# Recognition of an SH3 Domain-Containing Protein by a Nanobody

The target is an SH3 domain-containing protein from Xanthomonadales.

Target sequence: MKRAVVIAPHRAPDRPPVRVEPGDSVTLGERDSEWPQFVWTSLATGLGGWMPSVLFDREEGEATATQPCDTRELDADEGDTLLLHHELAGWWWAENMQGTSGWIPTRVLRILEDSQSEET

Starting nanobody, numbered sequentially from its first residue: QVKLQESGGGLVQPGESLTLSCAVSVRYLYQYDLGWYRQAPGKQREMVASINYAGSTKYLDSVKGRFTVSRDNTKNTVKLQMNSLKPEDTAIYYCNARLESRSSRDDYWGQGTQVTVSS

A model of the two together, with the target as the first chain:
């Protein structure tokens, strides 16, 4: 697990995030033009977000989630230390020191290099 | 609220240059993809140039080599340098911003600035 220092502020959009659970029905729209791993995913509520297309049982149209996903983004300020869990398409799912997790773009991070890694 | 304001349009002769500028009223411009679109009379609006959050650019084929898009994230501006202008470039030019986000695909547009290339 990697750590990073935030080198520029990030602010989540002024919109509610969306979350899916396995078995949830969604409508899949277009792929993101810059990050085609992401598909616009709409809920019956009308809310939507970009989610990895591999989480669904189809690539477009009406689909069912097979894995959980949350679109929440992590607010961060320059100098914050984050724990980085996993990366997808230029974003990290990260955790701050208060235990809050969310997506943050790699471009606002300086990833701290581990001095040594060992497996047991 | 995101607001975009274009400037720098005008009347020029063929072969001359213009620089369009767009002021983008956001807290952090680096969270946005930016672009320039144009609409000539009787035609649909078309993408002319785009520059994403990482600085990668795309251009309409007919303007490649003549137009250059750039961004300044500290001044909150996006610019379009237009060289070797032709009468076919006559149009209203619009600035566009799209938030790079996992929960939004919001688009924002300026009101446009007229560029006229005459003989």
């Amino acid at each position: 697990m990697k750590r990073a220092v935030v080198i520029a502020p990030h602010r989540a959009p002024d919109r509610p995030p969306v979350r899916v659970e396995p078995g949830d029905s969604v409508t899949l729209g277009e792929r993101d033009s810059e990050w085609p791993q992401f598909v616009w995913t709409s809920l019956a509520t009308g809310l939507g977000g970009w989610m990895p297309s591999v989480l669904f049982d189809r690539e477009e149209g009406e689909a069912t989630a097979t894995q959980p996903c949350d679109t929440r983004e992590l607010d961060a300020d320059e100098g914050d230390t984050l724990l980085l869990h996993h990366e997808l398409a230029g974003w990290w799912w990260a955790e701050n020191m208060q235990g809050t997790s969310g997506w943050i773009p790699t471009r606002v991070l300086r990833i701290l290099e581990d001095s040594q890694s060992e497996e047991t | 609220q995101v607001k975009l304001q274009e400037s720098g349009g005008g009347l020029v002769q063929p072969g001359e240059s213009l620089t369009l500028s767009c002021a983008v009223s956001v807290r952090y411009l680096y969270q946005y993809d930016l672009g320039w679109y144009r609409q000539a009379p009787g035609k649909q609006r078309e993408m002319v140039a785009s520059i994403n959050y990482a600085g990668s650019t795309k251009y309409l084929d007919s303007v490649k080599g003549r137009f250059t898009v750039s961004r300044d994230n500290t001044k909150n501006t996006v610019k379009l340098q237009m060289n070797s202008l032709k009468p076919e470039d006559t149009a209203i030019y619009y600035c566009n911003a799209r938030l790079e986000s996992r929960s939004s695909r919001d688009d924002y547009w300026g009101q446009g600035t007229q560029v006229t290339v005459s003989s």

Every structure and every outcome below was computed; no binding measurement stands behind any of them.

## Arg102 and its surroundings in CDR3

**Trial 1.** The mutations were Leu99Ile/Arg102Gln, both in CDR3, the third binding loop. Leu99 packed on the target's Pro13. Arg102 lay against the target's Phe38, Thr71, Glu73, Trp91 and Trp103, while its backbone hydrogen-bonded to Trp50 and Glu73. The model suggests that Leu99Ile/Arg102Gln left affinity for the target far lower than before, so the baseline stood. The variant could not be placed reliably, so its contacts are unknown. A likely reason is that glutamine is shorter than arginine and carries no charge to set beside Glu73.

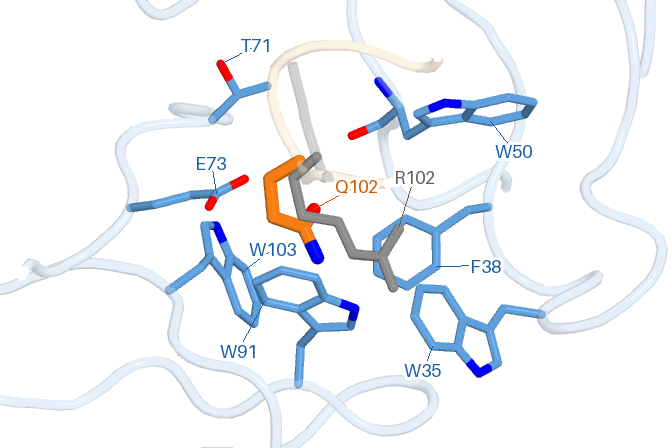
Close-up of Arg102Gln, with the old side chain in gray, the new one in orange and target residues, including Phe38, Trp50, Glu73, Trp91 and Trp103, in blue. Here and below, any dashes link polar atoms that lie close in one sampled model; the text counts only contacts that most of the models share.

**Trial 2.** Tyr53Phe/Arg102His combined a CDR2 mutation with one in CDR3. Tyr53 packed on the target's Trp35 and Arg107; Arg102 held the aromatic and acidic surroundings just described. Under Tyr53Phe/Arg102His, the interface with the target was predicted to become much weaker, and the baseline was kept. No dependable placement emerged. Histidine is aromatic, but it is shorter than arginine and mostly uncharged at neutral pH, which may be why it was a poor substitute.

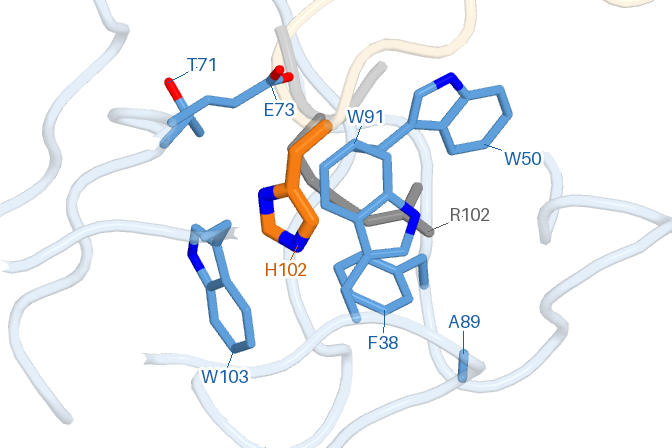
Close-up of Arg102His beside the target's Phe38, Trp50, Thr71, Glu73, Trp91 and Trp103.

**Trial 3.** Tyr30Asp/Arg105Met changed CDR1 and CDR3 together. The side chain of Tyr30 packed on the target's Ala8 and hydrogen-bonded to the backbone of Pro9, and its own backbone hydrogen-bonded to Arg107. Arg105 packed on the target's Trp40 and Trp50. Affinity annotation (Tyr30Asp/Arg105Met): a large predicted decline from the baseline, which therefore stayed in place. The model gave no clear position for the variant. Plausibly, aspartate was too small to replace the tyrosine ring and methionine lacked arginine's charge, but the two effects cannot be separated.

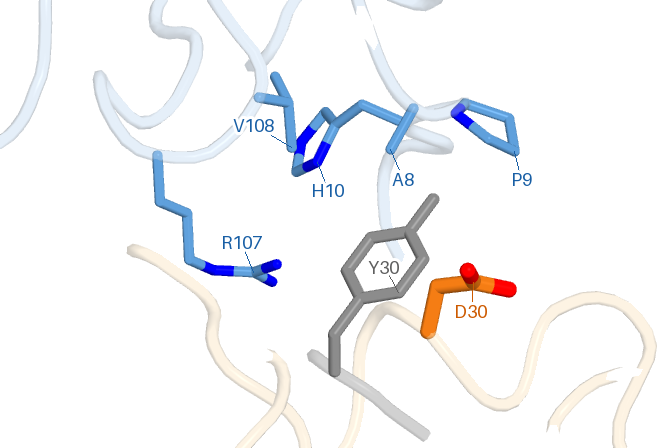
Close-up of Tyr30Asp with the target's Ala8, Pro9, His10, Arg107 and Val108.

**Trial 4.** The mutations were Glu100Met/Arg102Val, two positions apart in CDR3. Glu100 only grazed the target's Trp35, Trp91 and Arg107, whereas Arg102 was deeply engaged with Phe38, Thr71, Glu73, Trp91 and Trp103. The model suggests that Glu100Met/Arg102Val left affinity for the target lower than before, and neither mutation was carried forward. The new contacts could not be read with confidence. Valine is short and nonpolar, so it probably could not span the same surface or complement Glu73.

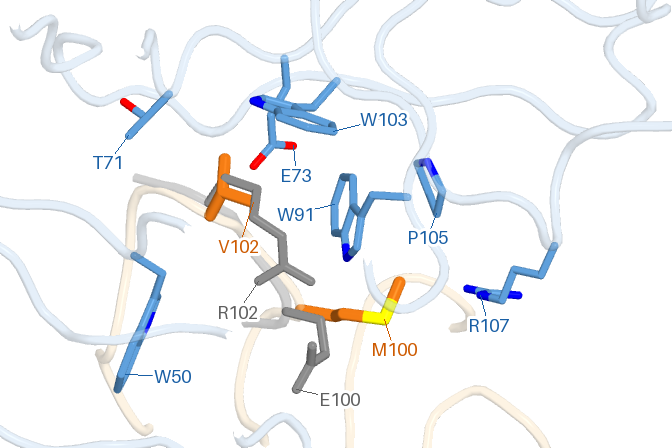
Close-up of Arg102Val and Glu100Met near the target's Trp50, Glu73, Trp91, Trp103 and Arg107.

**Trial 5.** Ser101Thr/Arg102Asn altered neighbouring CDR3 residues. Ser101 packed on the target's Pro13 and hydrogen-bonded to Glu73, next to the contacts of Arg102. Under Ser101Thr/Arg102Asn, the interface with the target was predicted to become much weaker; the baseline remained. Again the model did not settle on a placement. Asparagine is polar but short and neutral, which may explain the loss, though the extra methyl group of threonine could also have contributed.

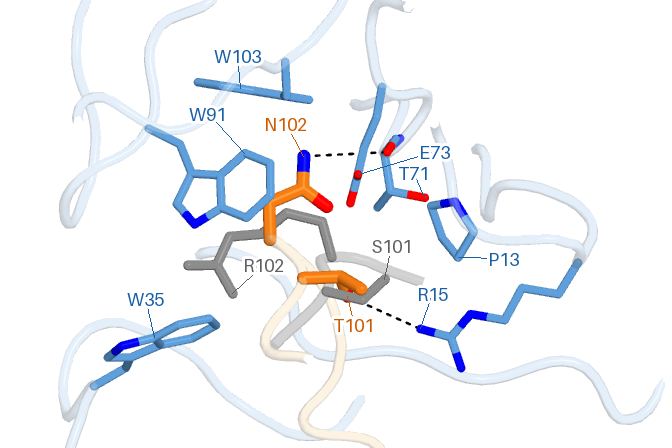
Close-up of Arg102Asn and Ser101Thr with the target's Pro13, Trp35, Thr71, Glu73, Trp91 and Trp103.

## The CDR2 edge and the flanks of CDR3

**Trial 6.** Tyr53Phe/Arg105Lys paired two conservative mutations. Tyr53 packed on the target's Trp35 and Arg107, and Arg105 on its Trp40 and Trp50. Affinity annotation (Tyr53Phe/Arg105Lys): a predicted decline from the baseline, which was retained. Both new residues kept the packing partners of the old ones, so the listed contacts do not account for the result. One possibility is that lysine, though still positive, lacks the flat head group with which arginine can lie against tryptophan.

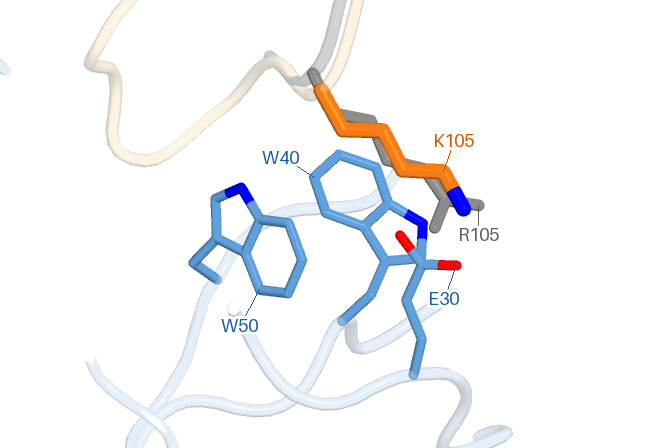
Close-up of Arg105Lys beside the target's Glu30, Trp40 and Trp50.

**Trial 7.** The mutations were Ser103Tyr/Asp106Gln in CDR3. Ser103 sat close to many target residues, among them Pro13, Trp40, Gly48, Gly49 and Thr71, without firm contact to any. Asp106 formed a salt bridge with the target's Arg15. The model suggests that Ser103Tyr/Asp106Gln left affinity for the target far lower than before, and the baseline was unchanged. No reliable contacts were available for the variant. Tyrosine may have been too large for this crowded spot, while glutamine, being neutral, could not form the salt bridge.

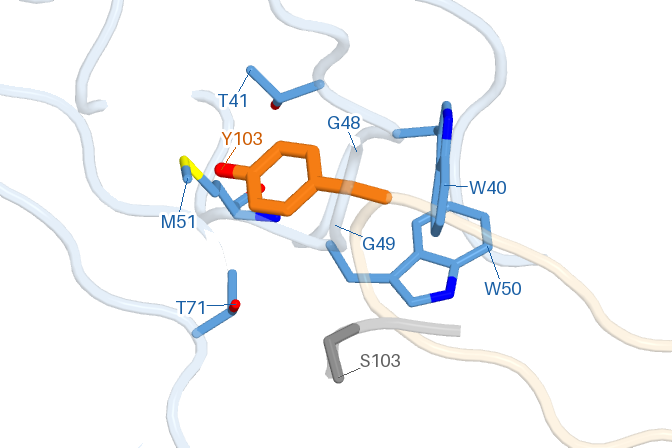
Close-up of Ser103Tyr, with the variant laid onto the earlier design's pose, near the target's Trp40, Gly48, Gly49, Trp50 and Thr71.

**Trial 8.** Tyr53Gly was a single mutation in CDR2. It removed the whole side chain that had packed on the target's Trp35 and Arg107. Under Tyr53Gly, the interface with the target was predicted to become stronger, and glycine entered the baseline. Gly53 itself came only within grazing distance of Arg107. Elsewhere, the binder's Tyr30 now packed on the target's Val108, and its Glu100 formed a salt bridge with Arg107. The likely reason is that removing the bulky ring gave Glu100 access to this positive charge.

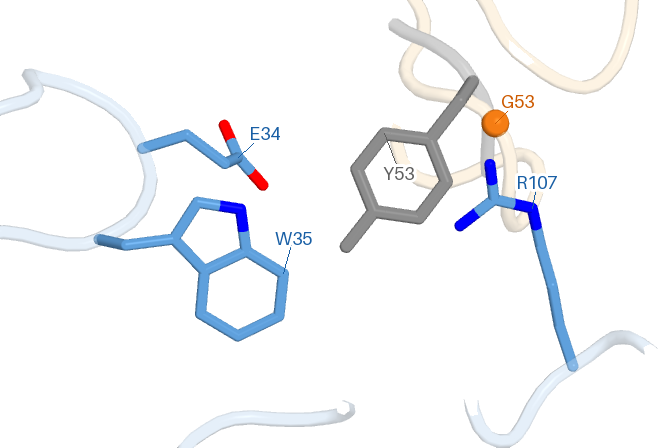
Close-up of Tyr53Gly with the target's Glu34, Trp35 and Arg107.

**Trial 9.** Tyr30Phe/Gly53Lys mutated CDR1 and CDR2. Tyr30 packed on the target's Ala8, Pro9 and Val108, its side chain hydrogen-bonded to the backbone of Pro9, and its backbone hydrogen-bonded to Arg107. Gly53 lay only near Arg107. Affinity annotation (Tyr30Phe/Gly53Lys): a large predicted decline from the baseline, which kept Tyr30 and Gly53. Phe30 retained only packing on Pro9. Lys53 packed on Arg107 with like charges close together, and the backbone pairing of the binder's Arg102 with the target's Trp50 disappeared. The probable costs were the missing tyrosine hydroxyl and the charge repulsion, in unknown proportion.

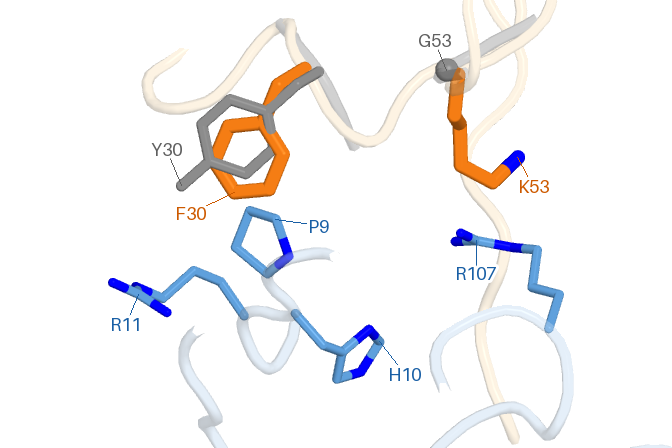
Close-up of Tyr30Phe and Gly53Lys, with the old binder laid onto the new pose, beside the target's Pro9, His10, Arg11 and Arg107.

## The length of CDR3, from residue 99 to residue 107

**Trial 10.** Ser104Leu was tried alone. The backbone of Ser104 hydrogen-bonded to the target's Trp50, and its small side chain had no listed contact. The model suggests that Ser104Leu left affinity for the target lower than before, so serine was kept. Leu104 preserved the backbone hydrogen bond and added packing on the target's Pro13 and Arg15, while Tyr30 lost its contact with Val108. These contacts do not clearly explain the decline; placing a nonpolar side chain beside charged Arg15 is one possible cost.

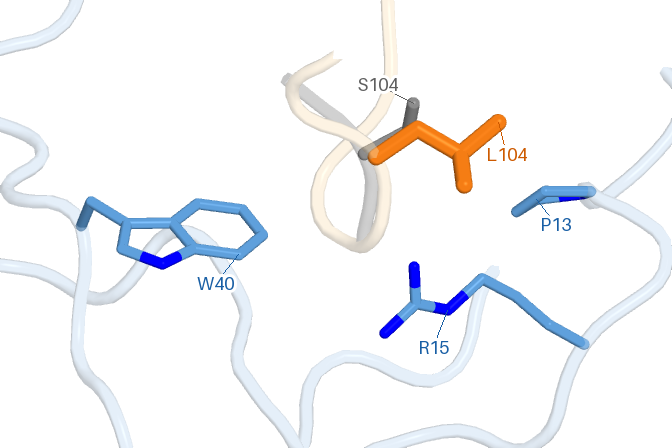
Close-up of Ser104Leu with the target's Pro13, Arg15 and Trp40.

**Trial 11.** The mutations were Gly53Thr/Glu100Arg. Gly53 was merely near the target's Arg107, with which Glu100 formed a salt bridge. Under Gly53Thr/Glu100Arg, the interface with the target was predicted to become stronger, and both mutations joined the baseline. Thr53 remained at the margin of Arg107. Arg100 formed a salt bridge with the target's Asp32 and packed on Trp35, and the side chain of Arg102 gained a hydrogen bond to the backbone of Trp50. Arginine's new charge pairing and aromatic contact probably helped, but the contribution of threonine was not isolated.

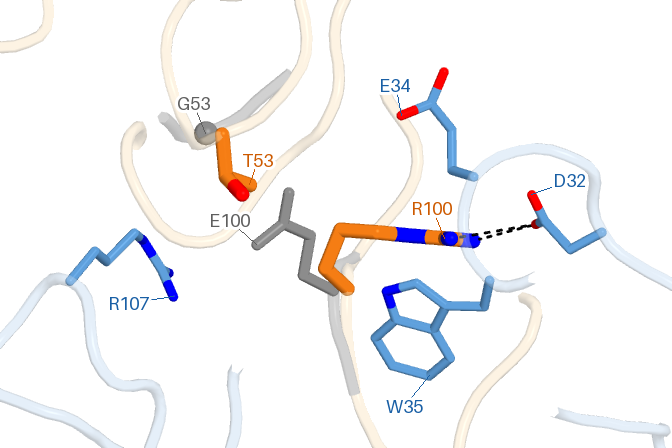
Close-up of Glu100Arg and Gly53Thr near the target's Asp32, Glu34, Trp35 and Arg107.

**Trial 12.** Arg102Pro/Asp106Glu came next. Arg102 packed on the target's Trp35, Phe38, Thr71, Glu73, Trp91 and Trp103 and made several hydrogen bonds; Asp106 held its salt bridge with Arg15. Affinity annotation (Arg102Pro/Asp106Glu): a predicted decline from the baseline, which was left as it was. Glu106 kept the salt bridge. Pro102 kept the backbone pairing with Trp50 but lost the packing on Phe38 and Trp103, along with the hydrogen bond to Glu73. Proline's short, uncharged side chain was the likelier weakness, although the pair was not tested separately.

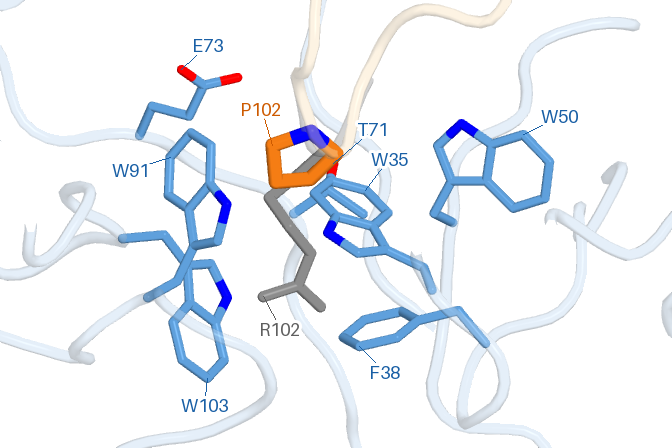
Close-up of Arg102Pro with the target's Trp35, Phe38, Trp50, Glu73, Trp91 and Trp103.

**Trial 13.** Ser101Thr/Ser103Leu replaced two small polar residues. Ser101 packed on the target's Pro13 and hydrogen-bonded to Glu73; Ser103 hydrogen-bonded to Thr71. The model suggests that Ser101Thr/Ser103Leu left affinity for the target far lower than before, and both serines stayed. The variant's position was too uncertain to interpret. Leucine cannot hydrogen-bond through its side chain and is much larger than serine, either of which may have mattered.

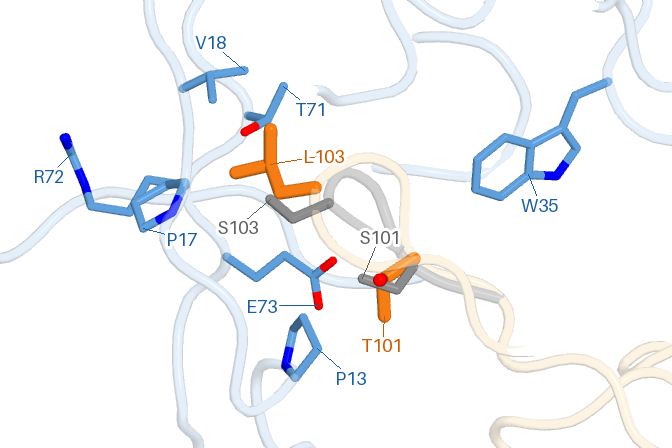
Close-up of Ser103Leu and Ser101Thr, with the variant laid onto the earlier design's pose, near the target's Pro13, Pro17, Thr71 and Glu73.

**Trial 14.** Arg100Phe/Arg102Met removed two positive charges. Arg100 paired with the target's Asp32 and packed on Trp35, while Arg102 occupied its usual place among the tryptophans and Glu73. Under Arg100Phe/Arg102Met, the interface with the target was predicted to become weaker, and both arginines were retained. The binder shifted on the target. Phe100 packed on Trp35, Trp91, Pro105 and Arg107; Met102 still touched Phe38, Glu73, Trp91 and Trp103 but lost its hydrogen bonds to Trp50. It seems that added nonpolar packing did not repay the lost charges and hydrogen bonds.

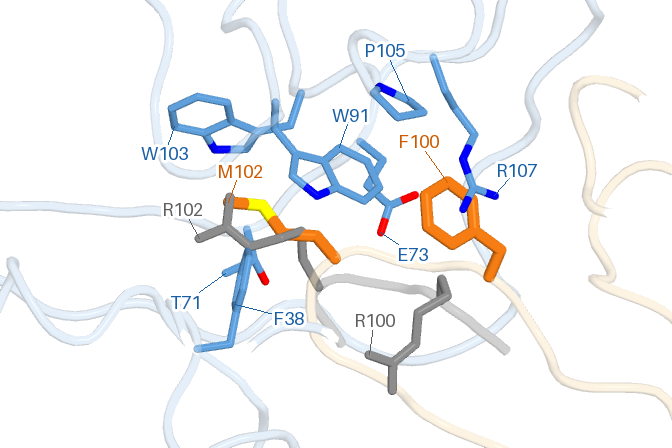
Close-up of Arg102Met and Arg100Phe beside the target's Phe38, Glu73, Trp91, Trp103, Pro105 and Arg107.

**Trial 15.** The mutations were Ser101Lys/Arg105Tyr. Ser101 contacted the target's Pro13 and Glu73. In this baseline, Arg105 packed on Glu30, Trp40 and Trp50 and formed a salt bridge with Glu30. Affinity annotation (Ser101Lys/Arg105Tyr): a large predicted decline from the baseline, which kept Ser101 and Arg105. The variant's contacts could not be resolved. Tyrosine might still stack on tryptophan, but it has no positive charge for Glu30; the long lysine may also have disturbed the loop.

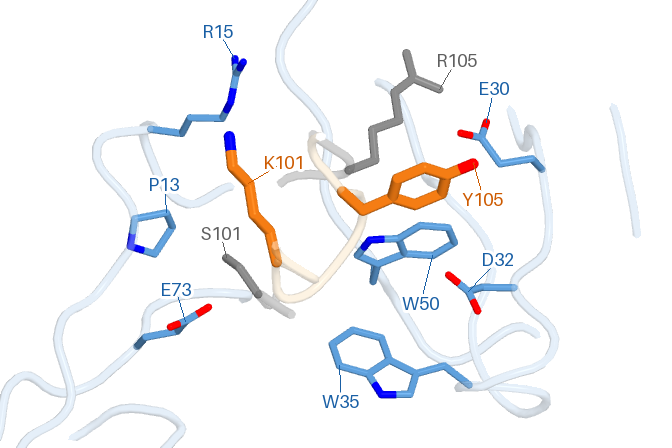
Close-up of Ser101Lys and Arg105Tyr, with the variant laid onto the earlier design's pose, near the target's Pro13, Glu30, Trp35, Trp50 and Glu73.

**Trial 16.** Leu99Ile/Asp107Gln affected two lightly engaged CDR3 positions. Leu99 skimmed the target's Pro13, and Asp107 had no steady contact with the target. The model suggests that Leu99Ile/Asp107Gln left affinity for the target higher than before, and both mutations were carried forward. Ile99 still only skimmed Pro13, Gln107 still made no steady contact, and the binder's Arg98 lost a salt bridge with the target's Asp32. The contacts therefore offer no explanation for the gain.

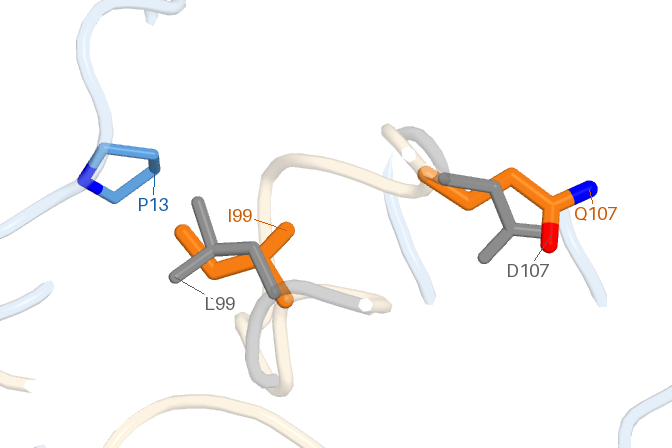
Close-up of Leu99Ile and Asp107Gln with the target's Pro13.

**Trial 17.** Asp106Ser tested the acidic position by itself. Asp106 packed on the target's Arg15 and formed a salt bridge with it. Under Asp106Ser, the interface with the target was predicted to become weaker, and aspartate was kept. Ser106 still hydrogen-bonded to Arg15, but the salt bridge was gone. The simplest inference is that a neutral hydrogen bond did not fully replace the attraction between opposite charges.

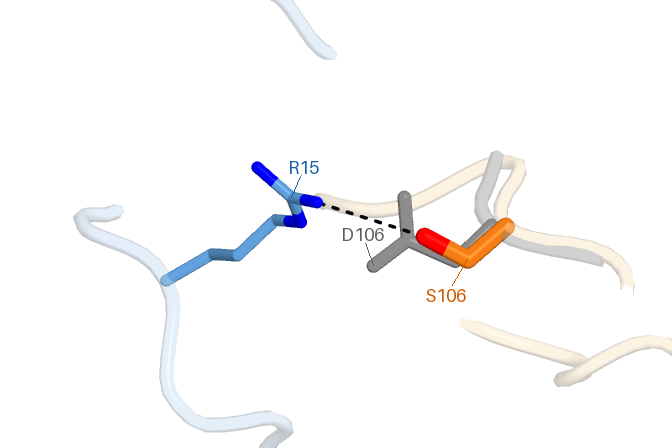
Close-up of Asp106Ser beside the target's Arg15.

**Trial 18.** Arg102Ala/Arg105Leu removed both central arginines. Arg102 packed among the target's Trp35, Phe38, Thr71, Glu73, Trp91 and Trp103; Arg105 packed on Trp40 and Trp50 and paired with Glu30. Affinity annotation (Arg102Ala/Arg105Leu): a large predicted decline from the baseline, which was preserved. The model offered no secure placement. Losing two long, positive side chains from an acidic and aromatic surface probably cost much of the attraction.

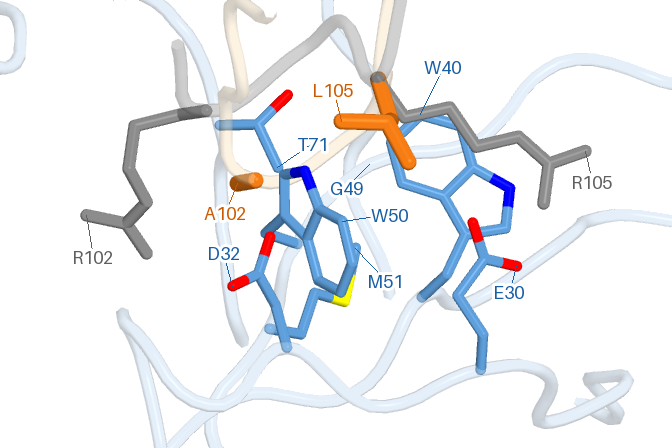
Close-up of Arg102Ala and Arg105Leu, with the variant laid onto the earlier design's pose, near the target's Glu30, Asp32, Trp40, Trp50 and Thr71.

**Trial 19.** The mutations were Ser103Ile/Ser104Met. Ser103 hydrogen-bonded to the target's Thr71, including its backbone. Ser104 packed on Pro13 and Arg15, and its backbone hydrogen-bonded to Trp50. The model suggests that Ser103Ile/Ser104Met left affinity for the target far lower than before, and the serines remained. No trustworthy contacts could be assigned. Isoleucine's side chain cannot form the hydrogen bonds to Thr71, which may account for part of the loss.

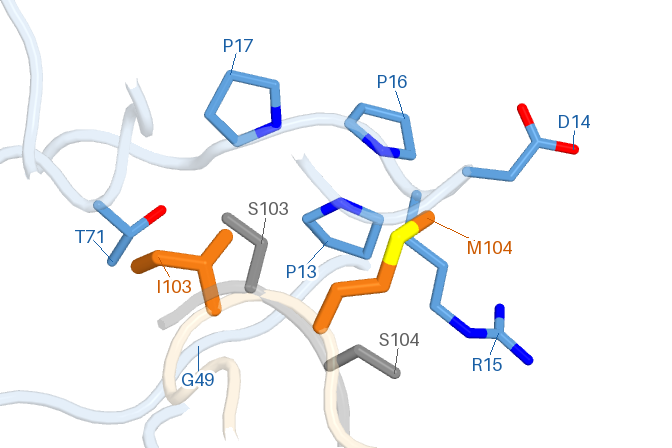
Close-up of Ser103Ile and Ser104Met, with the variant laid onto the earlier design's pose, beside the target's Pro13, Arg15, Pro17, Gly49 and Thr71.

The best design was thus the one reached in trial 16. It differs from the starting nanobody by Tyr53Thr/Leu99Ile/Glu100Arg/Asp107Gln, and its predicted affinity is far higher.

Final nanobody: QVKLQESGGGLVQPGESLTLSCAVSVRYLYQYDLGWYRQAPGKQREMVASINTAGSTKYLDSVKGRFTVSRDNTKNTVKLQMNSLKPEDTAIYYCNARIRSRSSRDQYWGQGTQVTVSS

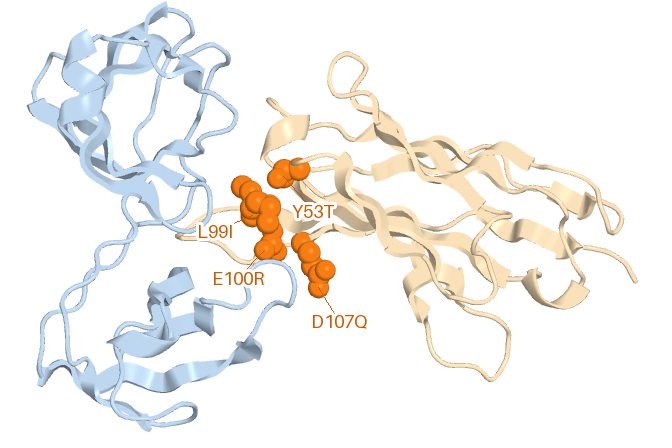
The whole final complex, with the target in pale blue, the binder in pale orange and the side chains that differ from the start shown as orange spheres.

## What this target wants from a binder

The predictions favor a CDR3 built around arginine. At position 102, a long, positive side chain suits the target's Glu73 and the surrounding Phe38, Trp91 and Trp103. Neutral, short or merely greasy replacements all accompanied declines, although each was tested with a partner. Position 105 also appears to want arginine, against Trp40, Trp50 and Glu30; even lysine came with a loss, again in company. Position 106 calls for an acid facing Arg15, as the single change to serine showed most directly.

Arginine at position 100, facing Asp32 and Trp35, belonged to a winning pair. Position 53 favors a small side chain: glycine helped on its own, and threonine was accepted alongside Arg100. Lysine there met the like charge of Arg107 in a losing pair. Tyrosine at position 30 looks worth keeping for its packing and its hydrogen bond to Pro9, though its replacements were never tested alone.

Serines 101, 103 and 104 are best left small and polar. Leucine at 104 was unfavorable by itself; the evidence at 101 and 103 comes only from combinations. Ile99 and Gln107 were accepted together, for reasons the contacts do not reveal. Above all, the predictions advise against trading the arginines for nonpolar side chains, neutralizing the acid at 106, or crowding the serine-rich stretch with bulk.